Minibinder mutants against the Yvh1 phosphatase domain

The target was the tyrosine-protein phosphatase domain of Yvh1 from Schizosaccharomyces pombe.

Target sequence: NDLSEISKNLYISSWKTASELVSTSDKGIDYTLSAMSINPNLSVPEQQHLWLQIEDSSSQNILQYFEKSNKFIAFALSKNAKVLVHCFAGISRSVTLVAAYLMKENNWNTEEALSHINERRSGISPNANFLRQLRVYFECNYQ

Starting binder sequence: QSAEEIIEEKLEIYVEALRERPGVSKKFTEKIIKLLKALFEFALKKKDVKLFEGFYREAEAVQ

This is the structural model for those sequences.
């Protein structure tokens, strides 16, 4: 099972699981946030999908997307809807975006957010560049 | 040479390249290969070589 509920209605998965969930009539997921360098090719309504063109790399500026990602997640959750945040493997980009959301919402530092996620999804491993950017986000008071 | 034949040949090359990555465990590598193989089937249906190349870049980046 590669689908993890991180907090109420907020999920992380790989691309494979995301594609399986959106292609079946079992629509547990209302909103999808895709963090991939290429078009994820998901058959989801455009109004319920945000694609952020993000590489899992040492040079990618992911911090620039935290505000937009956070607003998308918060909007879905405000409607009591289920939101899935995914990337290719569900261990780095998607984890980073959800960590940023949890940090702002709970006034957490990076380690608190990642610990919370790790308790609910094993094997997470945001790259070092993303860890630095999460720490900058914390130090700049989520700005 | 058809798009399908090219994609099939690239899968063999990509899987070998992933298995040769230094510093990445065998267990993790095989997990990534499973994900790439799901994308291989998707790319075959689309007959889209560039799409599959992009999927490999996604897989290659994960460590």
């Amino acid at each position: 099972n590669d689908l993890s509920e991180i907090s109420k209605n907020l999920y992380i998965s790989s691309w494979k699981t995301a594609s399986e969930l959106v292609s079946t009539s079992d629509k547990g997921i209302d909103y999808t946030l895709s963090a991939m360098s290429i078009n994820p090719n998901l058959s989801v309504p455009e109004q319920q999908h945000l694609w952020l063109q993000i590489e899992d790399s040492s040079s990618q500026n992911i911090l620039q997307y935290f505000e937009k990602s956070n607003k998308f997640i918060a909007f879905a959750l405000s409607k009591n809807a289920k939101v899935l945040v995914h990337c290719f493997a569900g261990i780095s980009r998607s984890v980073t975006l959800v960590a940023a959301y949890l940090m702002k919402e709970n006034n957490w530092n990076t380690e608190e957010a990642l610990s919370h996620i790790n308790e609910r999804r094993s094997g997470i491993s945001p790259n070092a560049n993303f860890l630095r950017q999460l720490r900058v986000y914390f130090e700049c008071n989520y700005q | 040479q058809s798009a399908e034949e090219i994609i099939e040949e690239k899968l063999e090359i990509y899987v070998e390249a992933l298995r040769e990555r230094p510093g990445v465990s065998k267990k993790f590598t095989e997990k990534i290969i499973k994900l790439l193989k799901a994308l291989f089937e998707f790319a075959l249906k689309k007959k889209d070589v560039k799409l599959f190349e992009g999927f490999y870049r996604e897989a290659e980046a994960v460590q």

All structures and effects on binding were computed predictions, and none was measured.

1. The first mutant had arginine in place of Phe28 and isoleucine in place of Leu35, both in helix 2 of the binder. Computed binding went up sharply. Arg28 kept the contact that phenylalanine had made with target Ile91 and added a hydrogen bond to the backbone of target Gly123. Ile35 lay against target Lys16, Phe88 and Ala89, as leucine had, and also reached Ser14. Between the mutated positions, binder Lys31 gained a salt bridge with target Asp2 and a hydrogen bond to the backbone of target Ala89, although it also came near the positive charge of target Arg121. The gain could not be divided between the mutations, and both were carried forward.

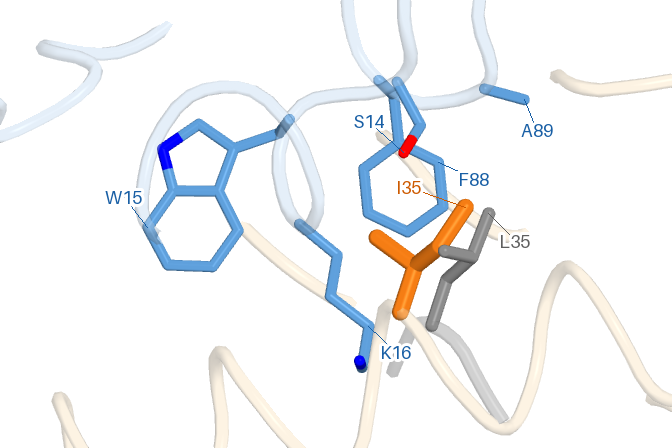
Isoleucine (orange) in place of binder Leu35 (gray), with target Ser14, Trp15, Lys16, Phe88 and Ala89 in blue. Here and below, any dashes link polar atoms that lie close in one sampled model; the text counts only contacts that most of the models share.

2. Proline in place of Ala59, in binder helix 3, was strongly disfavored by the calculation. Alanine had rested against target Phe88, whereas the mutant could not be placed on the target with confidence. Proline lacks the backbone amide hydrogen that a helix uses, so it may have distorted this end of helix 3. Ala59 was kept.

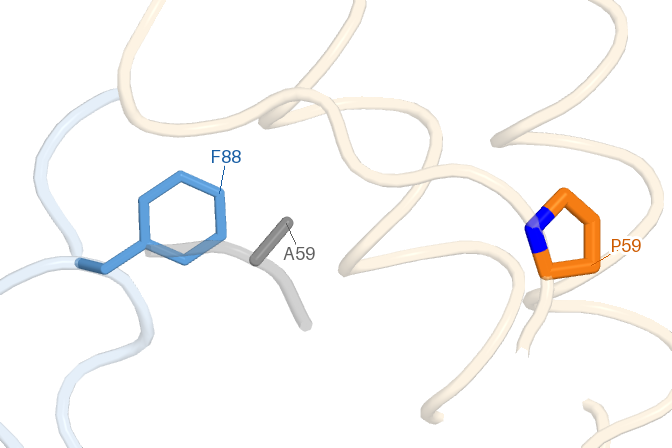
Proline in place of binder Ala59, laid onto the earlier design's pose, with target Phe88.

3. With leucine in place of Val62, in the loop at the binder's C-terminus, predicted binding was greatly reduced. Valine had touched target Ala89 and Ile91. No reliable arrangement of the complex emerged for the mutant, so there were no new contacts to examine. Leucine is also hydrophobic but is longer and branches farther from the backbone, which suggested a problem of size or shape. Valine stayed.

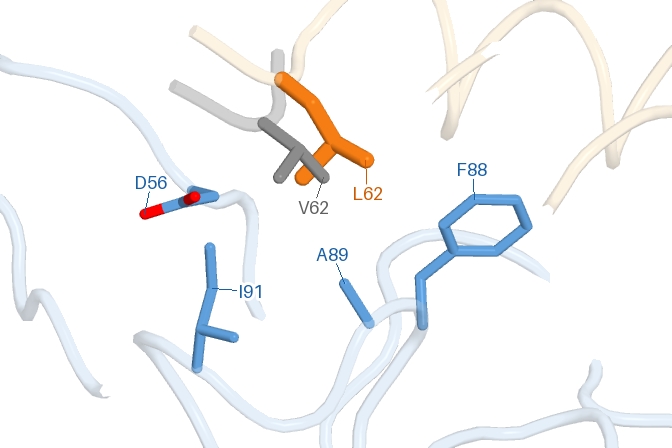
Leucine in place of binder Val62, shown with target Asp56, Phe88, Ala89 and Ile91.

4. Alanine in place of Lys31, in binder helix 2, was combined with leucine in place of Phe55, in helix 3. By the score, this mutant was far inferior to the best design so far. Its position on the target was uncertain. Alanine could not have supplied the lysine's salt bridge to target Asp2 or its hydrogen bond to the backbone of target Ala89, and leucine offered less surface than the ring that had met target Ile38. Either mutation, or both, could have caused the loss, and neither was kept.

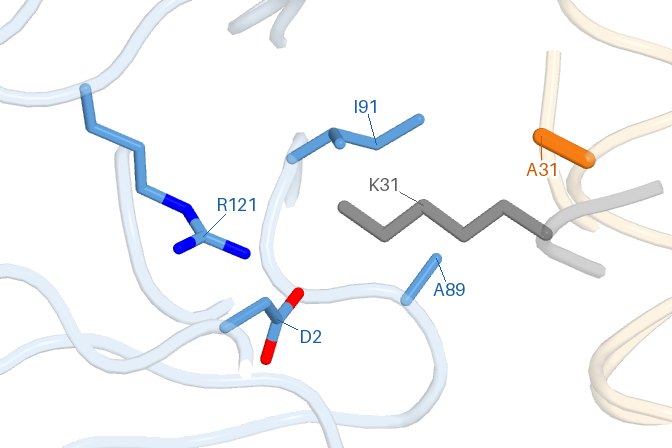
Alanine in place of binder Lys31, shown with target Asp2, Ala89, Ile91 and Arg121.

5. Serine in place of Gly54, in binder helix 3, sent computed binding steeply down. Glycine had only grazed target Ile38, and the mutant gave no trustworthy model of the complex. The helix may have passed too close to the target to accept even a small polar side chain, but the contacts did not establish this. Gly54 was retained.

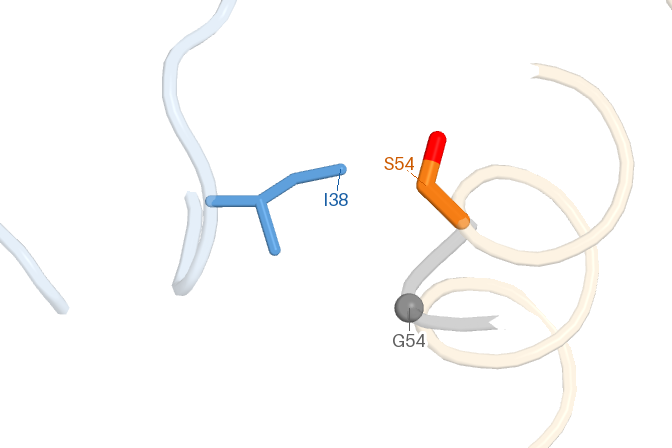
Serine in place of binder Gly54, shown with target Ile38.

6. The next mutant had lysine in place of Arg28, in binder helix 2, and its predicted binding was much reduced. Lysine still lay against target Ile91, but the hydrogen bond to the backbone of target Gly123 was gone. Positive charge alone was evidently not enough. The earlier phenylalanine had also touched Ile91 without making this bond, so the reach and hydrogen-bonding geometry of the guanidinium group probably accounted for the preference. Arg28 remained.

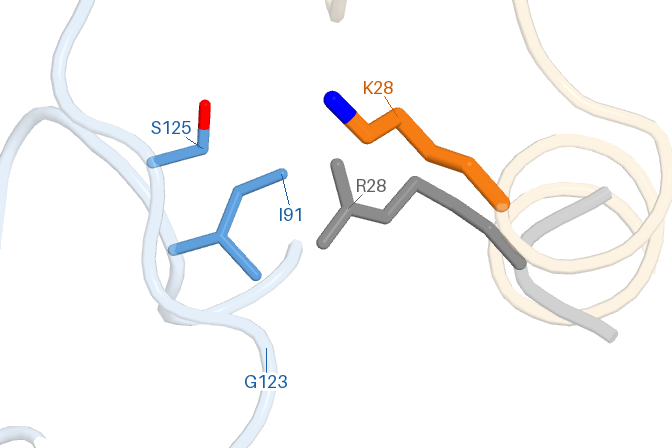
Lysine in place of binder Arg28, shown with target Ile91, Gly123 and Ser125.

7. Phenylalanine in place of Val62, in the binder's terminal loop, was heavily disfavored by the calculation. As with leucine, the bound position was left unresolved, and nothing could be said about what replaced the valine's contacts with target Ala89 and Ile91. The similar results for these larger hydrophobic residues suggested that the site had little spare room. The mutation was dropped.

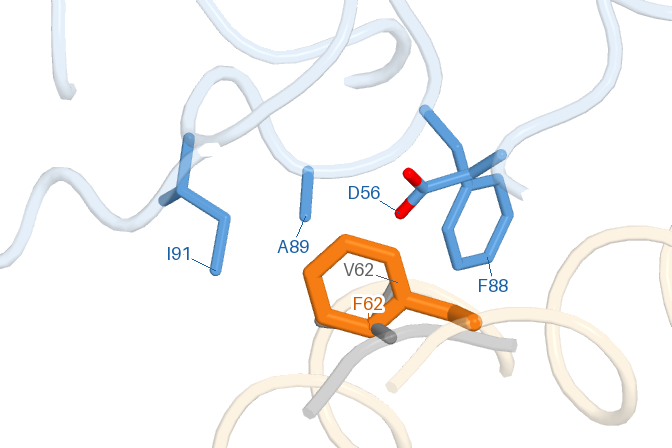
Phenylalanine in place of binder Val62, shown with target Asp56, Phe88, Ala89 and Ile91.

8. With tyrosine in place of Lys31, in binder helix 2, predicted binding was greatly improved. Lysine had formed a salt bridge with target Asp2 while sitting close to the like charge of target Arg121. Tyrosine hydrogen-bonded to both residues and preserved the bond to the backbone of target Ala89. It also made packing contacts with target Asp2, Ala89 and Ile91. A neutral hydroxyl that can both donate and accept hydrogen bonds plausibly suited this patch of mixed charge better than a cation did, while the ring added contact surface. Tyr31 joined Arg28 and Ile35 in the best design so far.

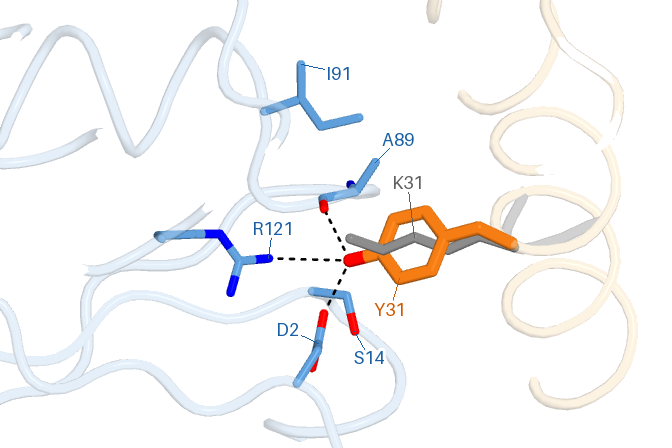
Tyrosine in place of binder Lys31, shown with target Asp2, Ser14, Ala89, Ile91 and Arg121.

9. Leucine in place of Phe55, in binder helix 3, was now tested alone. Computed binding went down by a wide margin. In the best design so far, the phenylalanine spanned target Trp15, Met36 and Ile38, but leucine reached only Ile38. Binder Tyr31 also lost its contact with target Ile91. Leucine appeared too short to cover this hydrophobic patch, which may also have contributed to the result for mutant 4. Phe55 was kept.

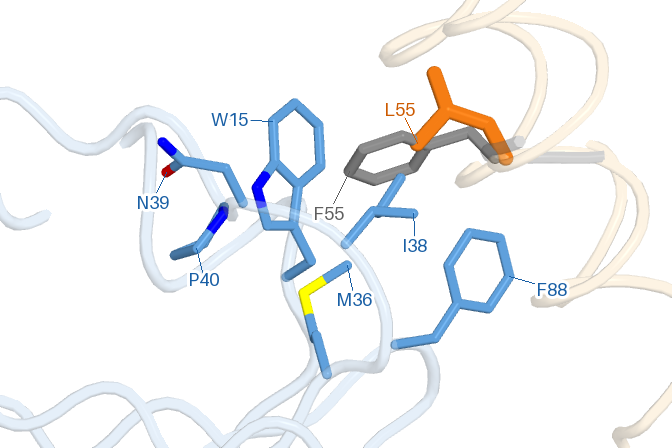
Leucine in place of binder Phe55, with target residues including Trp15, Met36, Ile38 and Phe88.

10. A mutant with asparagine in place of Phe55, at the same binder site, was far inferior by the score. Asparagine merely brushed target Ile38 and Phe88 and made no contact with Trp15 or Met36. The effect extended to helix 2, where binder Tyr31 parted from target Ile91 and binder Lys34 from target Lys16. A short, polar amide was presumably a poor cover for a broad nonpolar surface, and it was not carried forward.

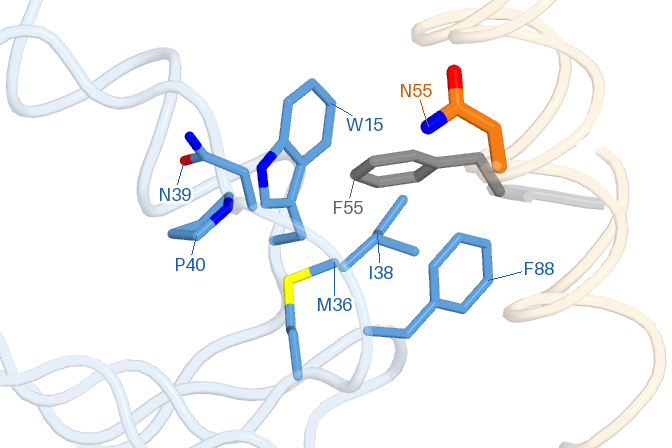
Asparagine in place of binder Phe55, with target residues including Trp15, Met36, Ile38 and Phe88.

11. Aspartate in place of Lys34, in binder helix 2, left predicted binding essentially unchanged. Lysine had lain alongside target Lys16, and aspartate kept that contact while adding a salt bridge to it. The new charge pair brought no clear benefit, perhaps because its attraction was offset by the cost of removing water from the charges or by aspartate's low helix propensity. Lys34 stayed.

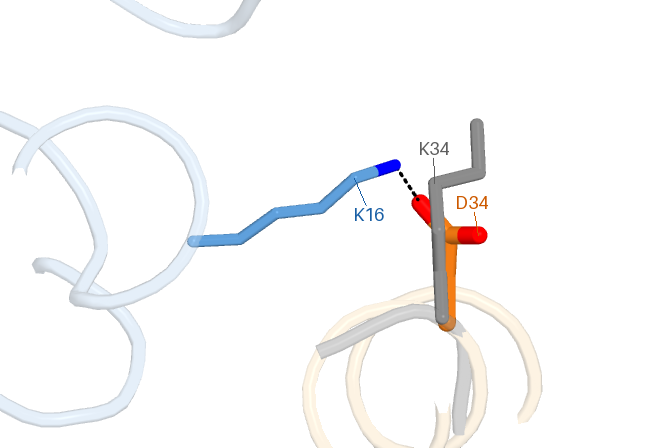
Aspartate in place of binder Lys34, shown with target Lys16.

12. Phenylalanine in place of Tyr31, in binder helix 2, was paired with aspartate in place of Val62, in the terminal loop. The calculation strongly disfavored the pair. Phe31 still touched target Asp2 and Ala89 but no longer Ile91, and without a hydroxyl it lost the hydrogen bonds to target Asp2, Arg121 and the Ala89 backbone. Asp62 retained the contacts that valine by then made with target Phe88 and Ala89 and hydrogen-bonded to the Ala89 backbone, but it brought a negative charge close to target Asp56. The missing hydroxyl and the repulsion were both plausible causes and could not be separated. Neither mutation was kept.

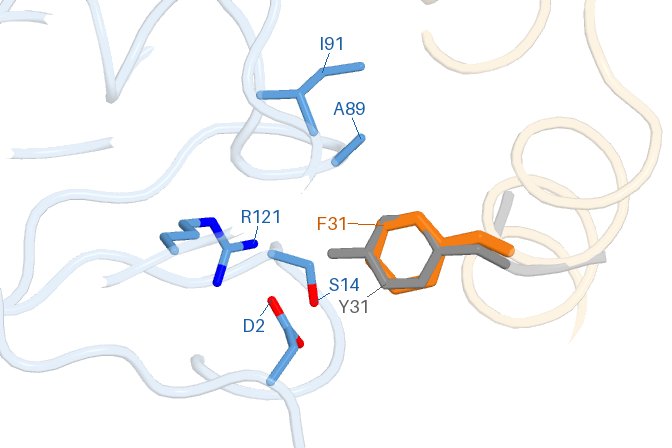
Phenylalanine in place of binder Tyr31, shown with target Asp2, Ser14, Ala89, Ile91 and Arg121.

13. Binder helix 2 next received leucine in place of Ile35 and glutamine in place of Phe42, and predicted binding was reduced. Leucine met the same target residues as isoleucine: Ser14, Lys16, Phe88 and Ala89. Phe42 had leaned on target Asn41, whereas glutamine hydrogen-bonded to it and touched target Trp15. Binder Lys46 also gained a hydrogen bond to target Asn41. However, binder Tyr31 lost its bond to target Arg121, and binder Lys34 lost contact with target Lys16. The new polar contacts apparently did not repay the losses, though neither mutation could be singled out. Both were set aside.

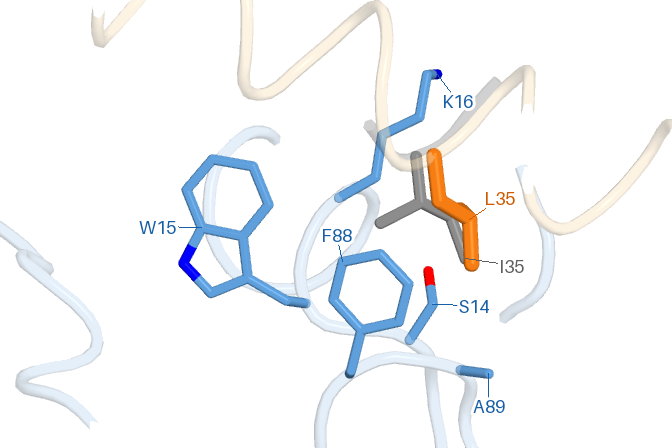
Leucine in place of binder Ile35, shown with target Ser14, Trp15, Lys16, Phe88 and Ala89.

14. With methionine in place of Phe55, in binder helix 3, computed binding stayed about level. Methionine preserved the contacts with target Trp15, Met36 and Ile38 and extended to Pro40 and Phe88. Taken with the leucine and asparagine results, this suggested that the position needed a hydrophobic side chain long enough to span the patch, whether aromatic or not. The extra contacts gave no clear advantage, and Phe55 remained.

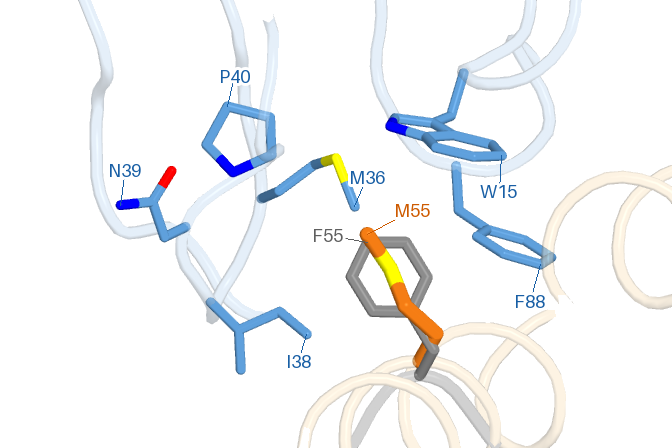
Methionine in place of binder Phe55, with target residues including Trp15, Met36, Ile38, Pro40 and Phe88.

15. Alanine in place of Leu39, in binder helix 2, was favored by the calculation. Leucine had touched target Trp15, while the smaller alanine met both Trp15 and Phe88. Binder Leu36 also came into contact with target Phe88, and binder Tyr31 gave up its hydrogen bond to target Asp2. Removing bulk may have let the helix settle more comfortably against the target's aromatic side chains. Ala39 became part of the best design so far.

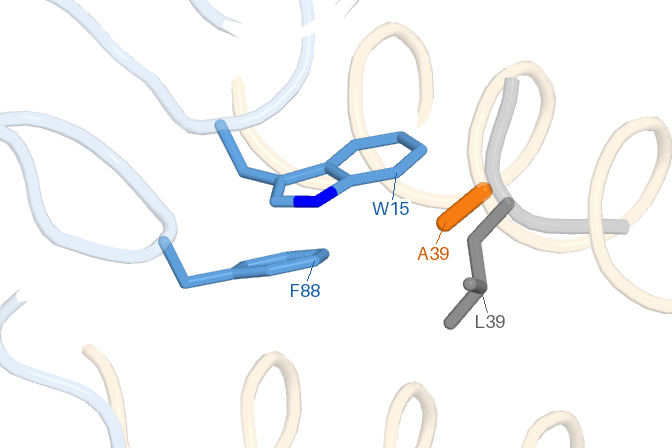
Alanine in place of binder Leu39, shown with target Trp15 and Phe88.

16. Valine in place of Ala39, at the same binder site, made little difference to predicted binding. Valine touched target Trp15, but neither it nor binder Leu36 reached target Phe88. Binder Tyr31 regained its hydrogen bond to target Asp2, and binder Phe55 picked up a contact with target Pro40. Since valine matched alanine without those Phe88 contacts, being smaller than leucine seemed to matter more than any particular contact. Ala39 was retained.

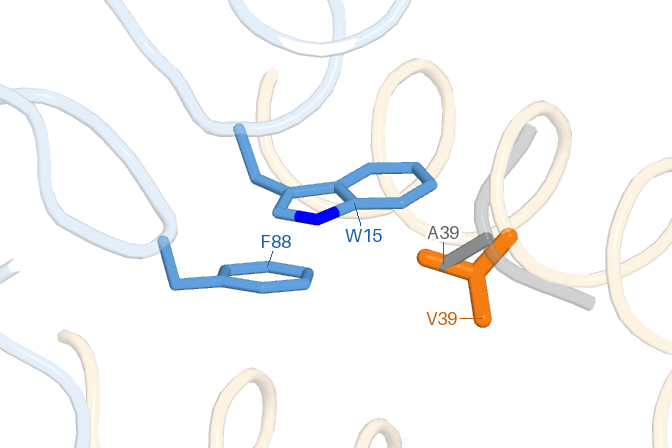
Valine in place of binder Ala39, shown with target Trp15 and Phe88.

The best design overall was mutant 15, with arginine in place of Phe28, tyrosine in place of Lys31, isoleucine in place of Leu35 and alanine in place of Leu39. Its predicted binding was greatly improved over that of the starting design, and its interface was modelled with confidence.

Final binder sequence: QSAEEIIEEKLEIYVEALRERPGVSKKRTEYIIKILKAAFEFALKKKDVKLFEGFYREAEAVQ

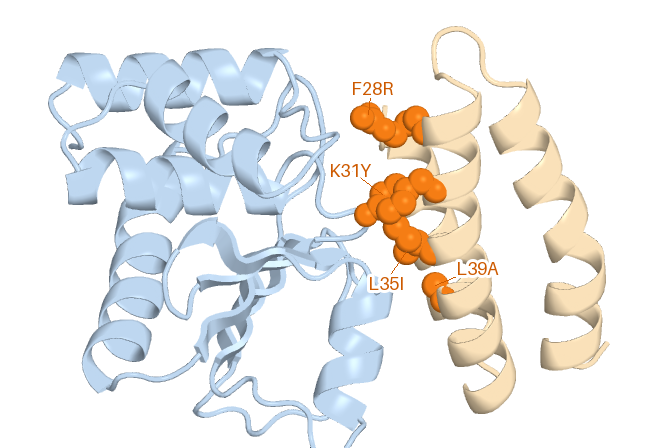
The whole final complex, with the target in pale blue, the binder in pale orange and the side chains that differ from the start as orange spheres.

Along binder helix 2, the predictions favored arginine at position 28, reaching the backbone of target Gly123, and tyrosine at 31, lying against target Ala89 and Ile91 while hydrogen-bonding to Arg121 and the Ala89 backbone. They favored a small residue, alanine or valine, at 39 beside target Trp15. Binder Ile35, against target Phe88 and Ala89, and binder Phe42, against target Trp15 and Asn41, were preferred together over leucine and glutamine, though neither position was varied alone. Position 34 accepted either lysine or aspartate.

In binder helix 3 and the following loop, the predictions favored phenylalanine or methionine at 55, spanning target Trp15, Met36 and Ile38, along with the compact Gly54, Ala59 and Val62. Binder Glu58 hydrogen-bonded to target Ser37 and formed a salt bridge with target Arg93 in both the starting and final models, but its contribution was not tested. The choices to avoid, as judged by computed binding, were lysine at 28 or 31, leucine at 39, serine at 54, leucine or asparagine at 55, proline at 59, and leucine or phenylalanine at 62.